Substitutions in a minibinder against an ImmA/IrrE family metallo-endopeptidase

The target was an ImmA/IrrE family metallo-endopeptidase from Eubacteriales.

Target sequence: MNTKELVHALCEEYHTNDPFELADSIGITVTYEKLGSVQGFYNQCFRHKFIHINQDSSEEKQRFTCAHELGHAILHPEANSPFLRENTLFSIDKMEVQANRFAVDLLFSDYELQDYIARPITDAARRMGVTIPLAEYRMKSVEPALFHTY

Starting minibinder sequence: GESDTVSYGLNLPTPDGLGEVRITAPADSELNEKELIQIALEIMVDSLRVAIEEAEKEGNDERVEELKEELEELKEIIKENYPDVDESFLD

Predicted complex (target, then binder):
């Protein structure tokens, strides 16, 4: 099952594409903290799952960060990448791509992106607030609204 | 290409994976390993403190007691595995 299909299933089950509502529905506590240059954290302590968001980020960035950390929580539930004992950076790079793809699939429905199908990719990237490669990923799967259903 | 962020992972070396932290930061940040470890451990402890506060607000005494026991266990694991970390946040 690809990331977009997984996101659709989650949105259908919980009746939301709001990352904060989705986190609450699946039992993840979201908190806001002063995190300096760090954008966010996902952590699990025993059975308790948390997303920590940099309180100094813009609301748009906070929303994306929450969606990104949900991607880590859902796609990588038992990532074995101990910072102290293995090649963590390489593994995390692949996880970052997958988490970012989860975020844009969650945050932006095909319906919301209809107006951008015929536009330059730079317009879509600006609309979503993401890099051009990530916008290209998302726009590749946008279905025209002619027969569109959720 | 698709990311302007990087993630770091920290696991506590326990048989059942009691603690896990994933840190997302800008790709161009120059994060010191010692600072990353310190922050990750602080976040793990803070997470349980937040959970305790929420359970107290709900009046769920049984969950409060369970969370407090888990917090004390986490503190011991940190002291045992990271003796060089600044432990002031454990108070």
């Amino acid at each position: 099952m690809n990331t977009k299909e997984l996101v659709h299933a989650l949105c259908e089950e919980y009746h939301t594409n709001d990352p904060f509502e989705l986190a609450d529905s699946i039992g993840i506590t979201v908190t806001y903290e002063k995190l300096g240059s760090v954008q966010g954290f996902y952590n699990q302590c025993f059975r308790h799952k948390f997303i920590h968001i940099n309180q100094d980020s813009s609301e748009e960035k906070q929303r994306f960060t929450c969606a990104h950390e949900l991607g880590h929580a859902i796609l990588h539930p038992e990532a074995n990448s101990p910072f102290l004992r293995e090649n963590t950076l390489f593994s995390i790079d692949k996880m970052e791509v997958q988490a970012n793809r989860f975020a844009v699939d969650l945050l932006f429905s095909d319906y919301e992106l209809q107006d951008y199908i015929a536009r330059p990719i730079t317009d879509a990237a600006r609309r979503m607030g993401v890099t051009i490669p990530l916008a290209e990923y998302r726009m590749k799967s946008v279905e025209p609204a002619l027969f569109h259903t959720y | 290409g698709e990311s302007d962020t990087v993630s770091y992972g920290l696991n506590l070396p326990t048989p059942d994976g009691l603690g896990e932290v994933r840190i997302t930061a800008p790709a161009d940040s120059e994060l010191n390993e010692k600072e990353l470890i310190q922050i990750a451990l602080e976040i793990m402890v803070d997470s349980l403190r937040v959970a305790i506060e929420e359970a107290e607000k709900e009046g769920n005494d049984e969950r409060v007691e369970e969370l407090k026991e888990e917090l004390e266990e986490l503190k011991e694991i940190i002291k045992e595995n990271y003796p060089d970390v600044d432990e002031s946040f454990l108070d």

All structures here were computed, and every statement about binding is a prediction drawn from those models rather than a measurement.

Variant 1. With p.Leu10Lys + p.Arg22Gln + p.Glu66Ser applied, binding was predicted to weaken, so the starting design stayed. Arg22, on the binder's second strand, had lain against target Tyr42, His72 and His76. The shorter glutamine kept the backbone pairing with Tyr42 but packed only on His72. Binder Glu66 and Glu70 also lost their salt bridges to target Arg47. Together these losses probably outweighed the new contacts Lys10 made with target Asn87 and Leu89.

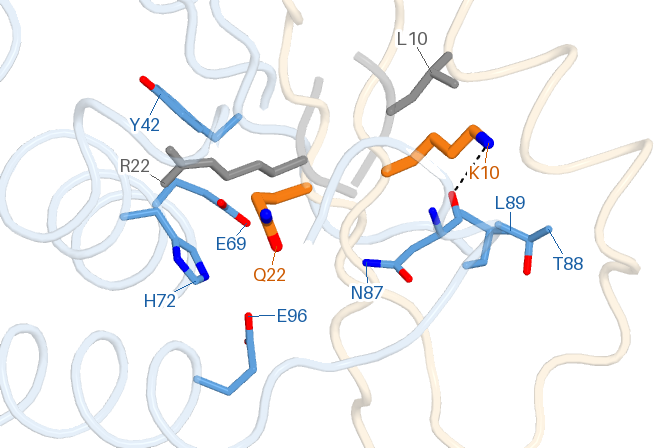
Substitutions p.Arg22Gln and p.Leu10Lys near target Tyr42, His72, Asn87 and Leu89, with old side chains in gray, new ones in orange and target residues in blue. Here and below, any dashes link polar atoms that lie close in one sampled model; the text goes by what most predictions agree on, which may be fewer bonds.

Variant 2. The p.Gly1Gln + p.Glu2Ser + p.Glu33Phe variant was a worse predicted binder than the starting design. The binder's first two residues gave up their light touch near target Pro133, and neighbouring Ser3 lost its hydrogen bond to target Asn100. Phe33, on the first helix, only grazed target Asn87 and Thr88, perhaps too little to compensate for a looser N-terminus.

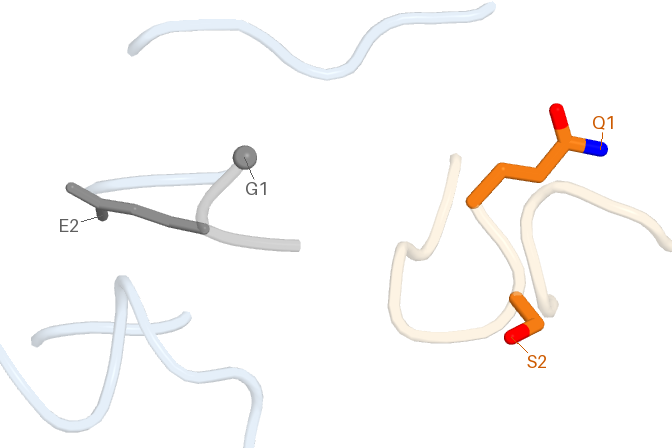
Substitutions p.Glu2Ser and p.Gly1Gln, with the old binder laid onto the new pose and no target residue close enough to draw.

Variant 3. Tested against p.Ala40Met, the starting design remained the better binder in the model. Ala40, on the first helix, had made no steady contact, and methionine reached target Leu89. However, binder Val21 came off target Phe41, and Arg22 lost its packing on target Tyr42 and its hydrogen bond to the His72 backbone. The extra bulk may have unsettled the second strand.

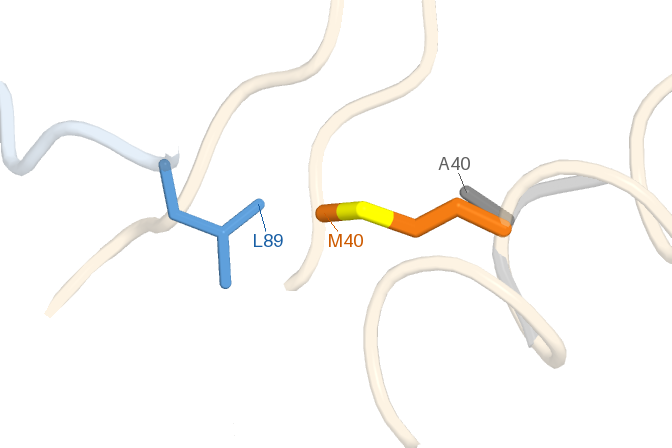
Substitution p.Ala40Met beside target Leu89.

Variant 4. Here p.Tyr8Met lowered predicted binding and was dropped. Tyr8, on the binder's first strand, had rested on target Leu89, whereas methionine packed on Phe90. The broad ring may have seated this strand better than a flexible chain. The salt bridges from the binder's second helix to target Arg47 also disappeared, which the local change did not readily explain.

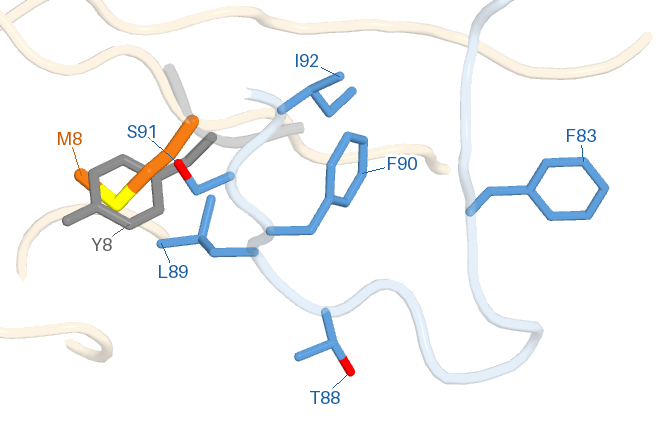
Substitution p.Tyr8Met with target Leu89, Phe90 and their neighbours.

Variant 5. Following p.Gly1Ser + p.Leu18Glu + p.Arg22Phe, the target was predicted to be bound more tightly, and this became the best design so far. Phe22 kept the backbone pairing and the packing on target Tyr42, His72 and His76, and added Ile92. A ring plausibly suited that aromatic cluster. In the loop before it, Glu18 settled on target Gln44, which leucine had only brushed, and binder Asp16 gained hydrogen bonds to the backbone of target Phe46 and Arg47. Ser1 made only light contact. No single substitution could be given the credit.

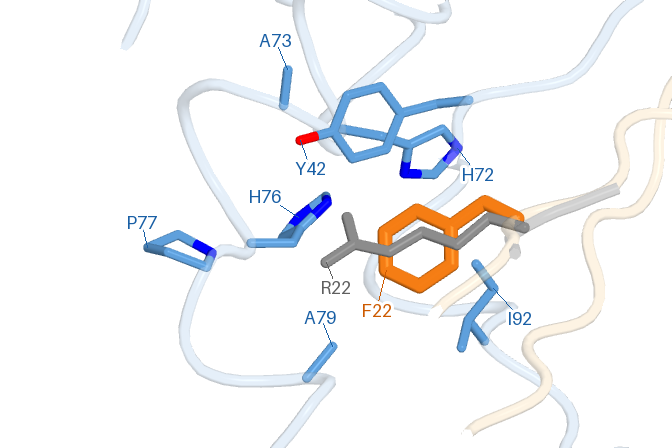
Substitution p.Arg22Phe among target Tyr42, His72, His76 and Ile92.

Variant 6. Relative to the best design so far, p.Glu18Tyr + p.Pro26Tyr gave a poorer predicted binder. Tyr18 scarcely reached target Gln44, and binder Asp16 lost its hydrogen bond to the Phe46 backbone, suggesting a less well seated loop. At the end of the second strand, Tyr26 merely exchanged proline's contact with target Ser37 for one with Gln39.

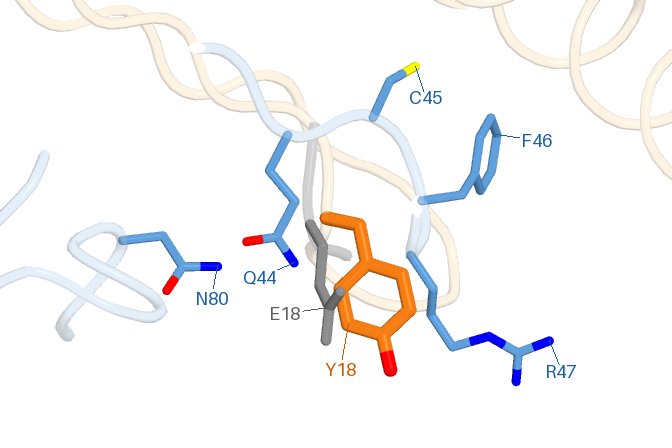
Substitution p.Glu18Tyr near target Gln44, Phe46 and Arg47.

Variant 7. With p.Gly9Leu + p.Asp16Arg + p.Phe22Asn applied, binding was predicted to weaken sharply. Leu9 packed on target Leu84 but lost glycine's backbone pairing with Phe90. Arg16 gave up aspartate's hydrogen bonds to the target backbone and brought a positive charge close to target Arg47. Asn22 hydrogen-bonded to target His72 but was too short to cover His76 and Ile92. Any of the three could have contributed.

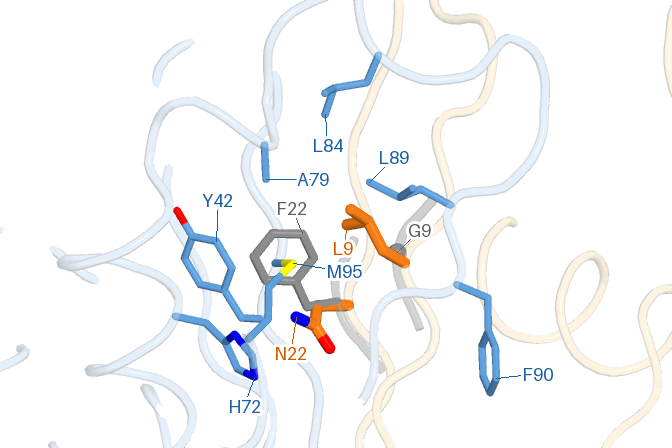
Substitutions p.Phe22Asn and p.Gly9Leu near target Tyr42, His72, Leu84 and Phe90.

Variant 8. The p.Ser7Phe variant was a worse predicted binder than the best design so far. Ser7, on the first strand, had hydrogen-bonded to target Glu96. Phenylalanine lacked that hydroxyl, and although it packed on target His72, Ile92, Met95 and Glu96, binder Phe22 lost its contacts with His72 and Ile92. The two rings seemed to compete for the same surface.

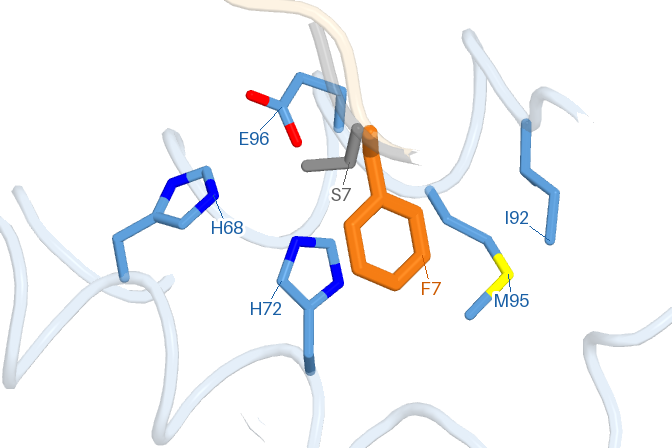
Substitution p.Ser7Phe among target His72, Ile92, Met95 and Glu96.

Variant 9. Once p.Ser7Thr was made, the best design so far was outperformed in the model, and the substitution was carried forward. Threonine kept the hydrogen bond to target Glu96 and the backbone pairing with Ile92, and it now both hydrogen-bonded to and packed on His72. The site appeared to favor a small hydroxyl-bearing side chain, and threonine's preference for β-strands may also have helped.

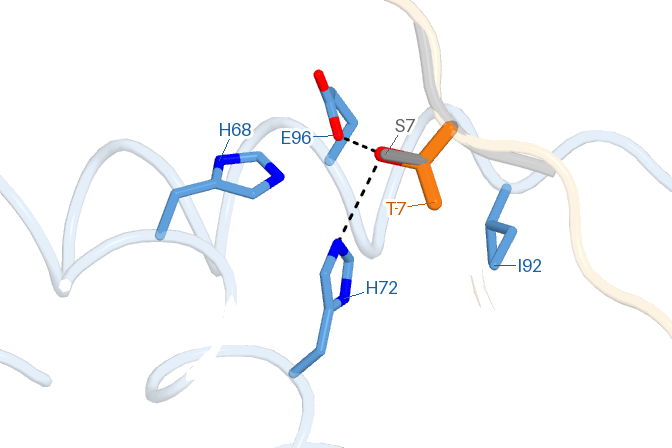
Substitution p.Ser7Thr with target His68, His72, Ile92 and Glu96.

Variant 10. Here p.Ala51Leu left predicted binding about the same and was not adopted. On the first helix, leucine packed on target His48 and Phe50, where alanine had only skimmed Phe50. Neighbouring binder Val50 came off target Thr31, so gain and loss may have cancelled.

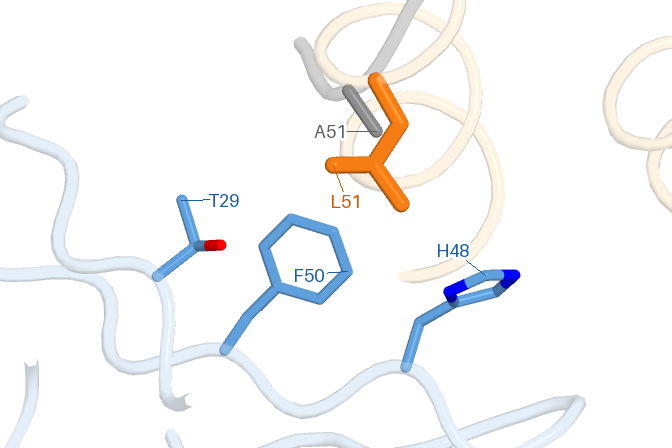
Substitution p.Ala51Leu near target Thr29, His48 and Phe50.

Variant 11. Following p.Leu12Glu + p.Glu18Lys + p.Glu70Arg, the target was predicted to be bound far less well. Glu12 and Lys18 made only glancing contacts, like the loop residues they replaced. Arg70, on the second helix, stayed on target Phe46 but lost glutamate's hydrogen bond to His48. Both charge reversals lay in the region around target Arg47, where positive charge was probably unwelcome. The backbone pairing of binder Asn11 with target Asn87 was also lost.

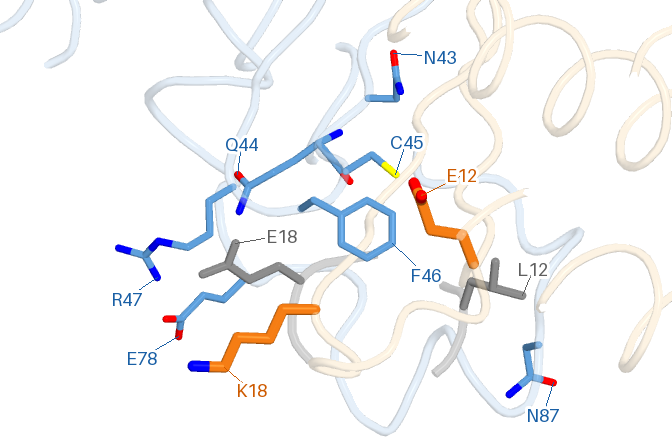
Substitutions p.Glu18Lys and p.Leu12Glu near target Gln44, Cys45, Arg47 and Asn87.

Variant 12. Relative to the best design so far, p.Gly19Trp + p.Leu74Phe made a much poorer predicted binder. Trp19 packed on target Gln44 and Cys45, but adjacent binder Glu20 lost its hydrogen bond to Gln44, and Asn11 its pairing with target Asn87. Phe74, on the second helix, lost even leucine's faint contact with target Cys45 and Phe46. The entry to the second strand may have needed glycine's flexibility, though the two substitutions were not separated.

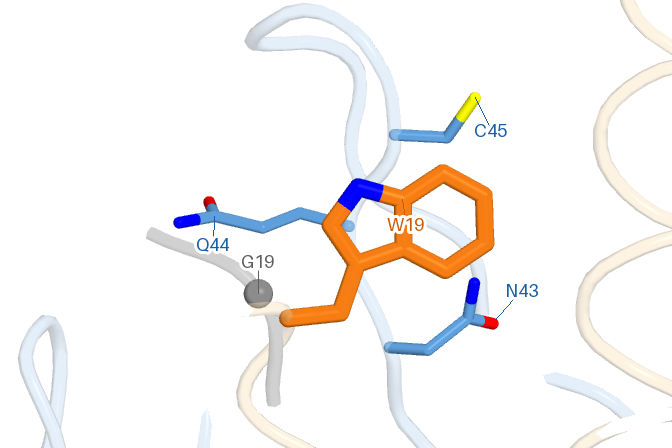
Substitution p.Gly19Trp beside target Asn43, Gln44 and Cys45.

Variant 13. With p.Glu18Met + p.Ala25Glu + p.Leu48Ile applied, binding was predicted to weaken greatly. Binder Leu48, on the first helix, had packed on target Phe46 and His48, whereas isoleucine only brushed Cys45 and Phe46. Glu25 put a charge against hydrophobic target Val38, and Met18 made only slight contact with Gln44, from which binder Glu20 lost its packing. Poorer helix packing and an ill-placed charge were both plausible causes.

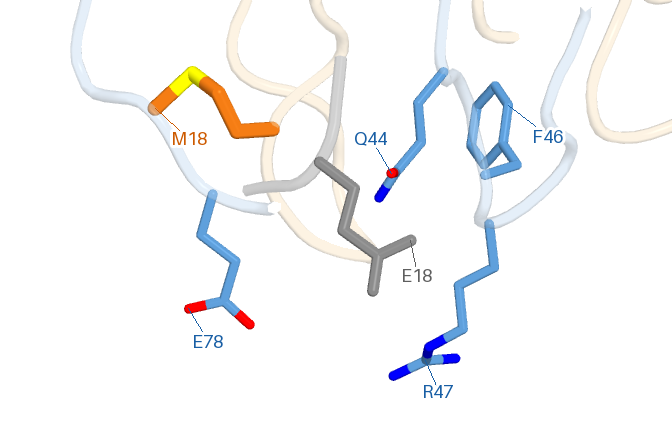
Substitution p.Glu18Met near target Gln44, Phe46, Arg47 and Glu78.

Variant 14. The p.Gly9Val variant was a better predicted binder and became the best design so far. Valine kept the first strand's backbone pairing with target Phe90 and added side-chain packing on it, while binder Thr7 gained hydrogen bonds to target His68 and Ser91. A compact β-branched residue probably steadied the strand and fitted where the longer leucine of variant 7 may not have.

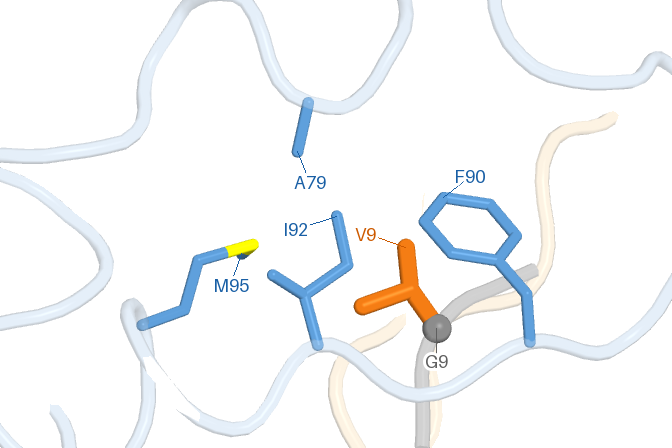
Substitution p.Gly9Val with target Ala79, Phe90, Ile92 and Met95.

Variant 15. Against p.Val21Ser, the best design so far remained by far the stronger predicted binder. Val21, on the second strand, had packed on target Asn43, while serine touched Phe41 instead. Binder Asp16 lost its hydrogen bonds to the backbone of target Phe46 and Arg47, despite new contacts elsewhere. A small polar residue probably supported this strand and its preceding loop less well.

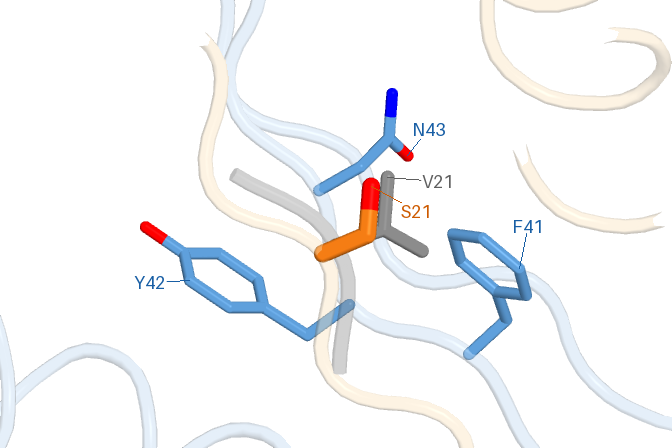
Substitution p.Val21Ser opposite target Phe41, Tyr42 and Asn43.

Variant 16. Here p.Glu2Leu + p.Leu67Thr raised predicted binding, and both were carried forward. Glu2 had lain by target Thr131 and Pro133. Leucine moved onto target Phe64, Glu60 and Lys61 and paired its backbone with Gly129. Binder Ser3 followed onto Phe64, rearranging its hydrogen bonds. Thr67, on the second helix, loosened the contact with target His48. A hydrophobic N-terminal anchor was thus the likelier source of the gain, although it was never tested alone.

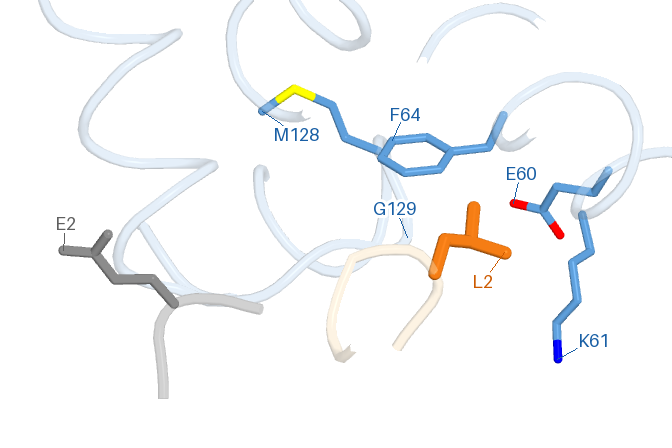
Substitution p.Glu2Leu near target Glu60, Lys61, Phe64 and Gly129, with the old binder laid onto the new pose.

Variant 17. Following p.Val21Pro, the target was predicted to be bound much more weakly. Like serine, proline traded target Asn43 for Phe41. The first strand shifted too, with binder Asn11 pairing with target Thr88 instead of Asn87. Proline lacks an amide hydrogen and fits strands poorly, so both replacements pointed to a need for a hydrophobic, strand-favoring residue here.

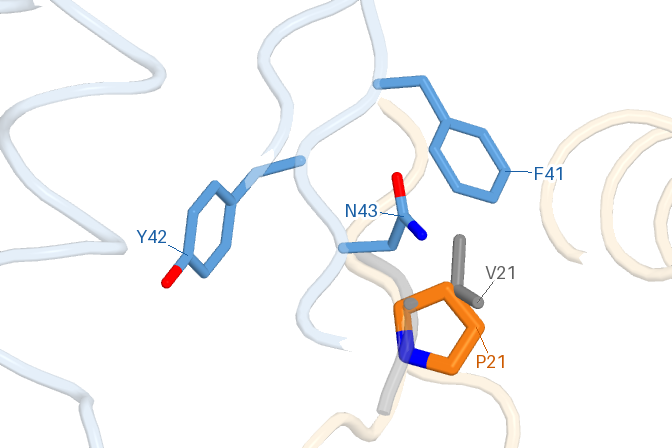
Substitution p.Val21Pro opposite target Phe41, Tyr42 and Asn43.

Variant 18. Relative to the best design so far, p.Glu73Asp gave a roughly equivalent predicted binder and was not kept. Glu73, on the second helix, had packed on target Phe46, which the shorter aspartate only grazed. The charge was preserved, and that packing apparently mattered little.

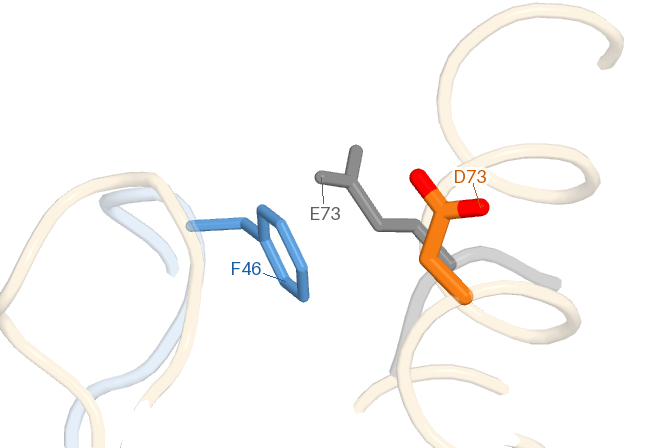
Substitution p.Glu73Asp beside target Phe46.

The overall best was variant 16, carrying p.Gly1Ser + p.Glu2Leu + p.Ser7Thr + p.Gly9Val + p.Leu18Glu + p.Arg22Phe + p.Leu67Thr. It was predicted to bind far better than the starting design, with a confidently modelled interface.

Final sequence: SLSDTVTYVLNLPTPDGEGEVFITAPADSELNEKELIQIALEIMVDSLRVAIEEAEKEGNDERVEETKEELEELKEIIKENYPDVDESFLD

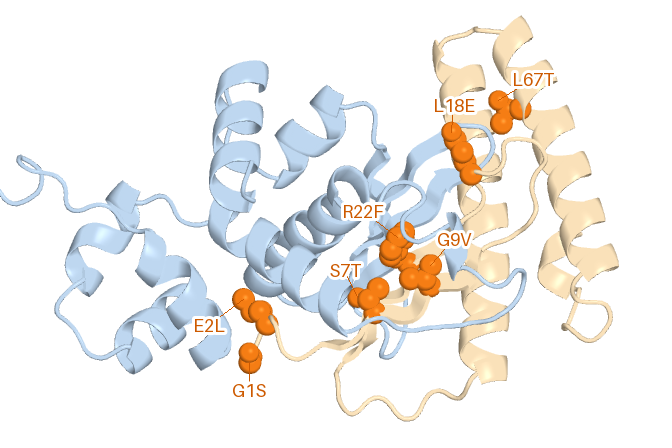
The whole final complex, with the target in pale blue, the binder in pale orange and side chains that differ from the start as orange spheres.

For this target, the predictions favored a binder with two well-seated strands, one paired with target Asn87 and Phe90, the other with Gln39, Gly40, Tyr42 and Gln44. The clearest single-substitution evidence was for threonine at binder position 7, hydrogen-bonding to target His72 and Glu96, valine at 9 against Phe90, tyrosine at 8 against Leu89, and valine at 21 against Asn43.

Combined substitutions gave softer support for an aromatic ring at binder position 22 among target Tyr42, His72 and His76, and for leucine at 2 against Phe64. They also favored acidic residues at binder positions 16, 18 and 70, around the target's Gln44 to His48 segment. The binder's helices completed the interface, with Ile39 and Ile43 on target Phe41, Ser47 hydrogen-bonded to Asn43 and His52, and Leu48 on His48.

The predictions disfavored a large ring at binder position 7, methionine at 8 or 40, and serine or proline at 21. Less certainly, they argued against short polar residues at 22, bulk at 19 and positive charge near target Arg47. The changes tried at binder positions 51 and 73 made little difference, and added bulk tended not to help when it cost a neighbouring residue its contacts.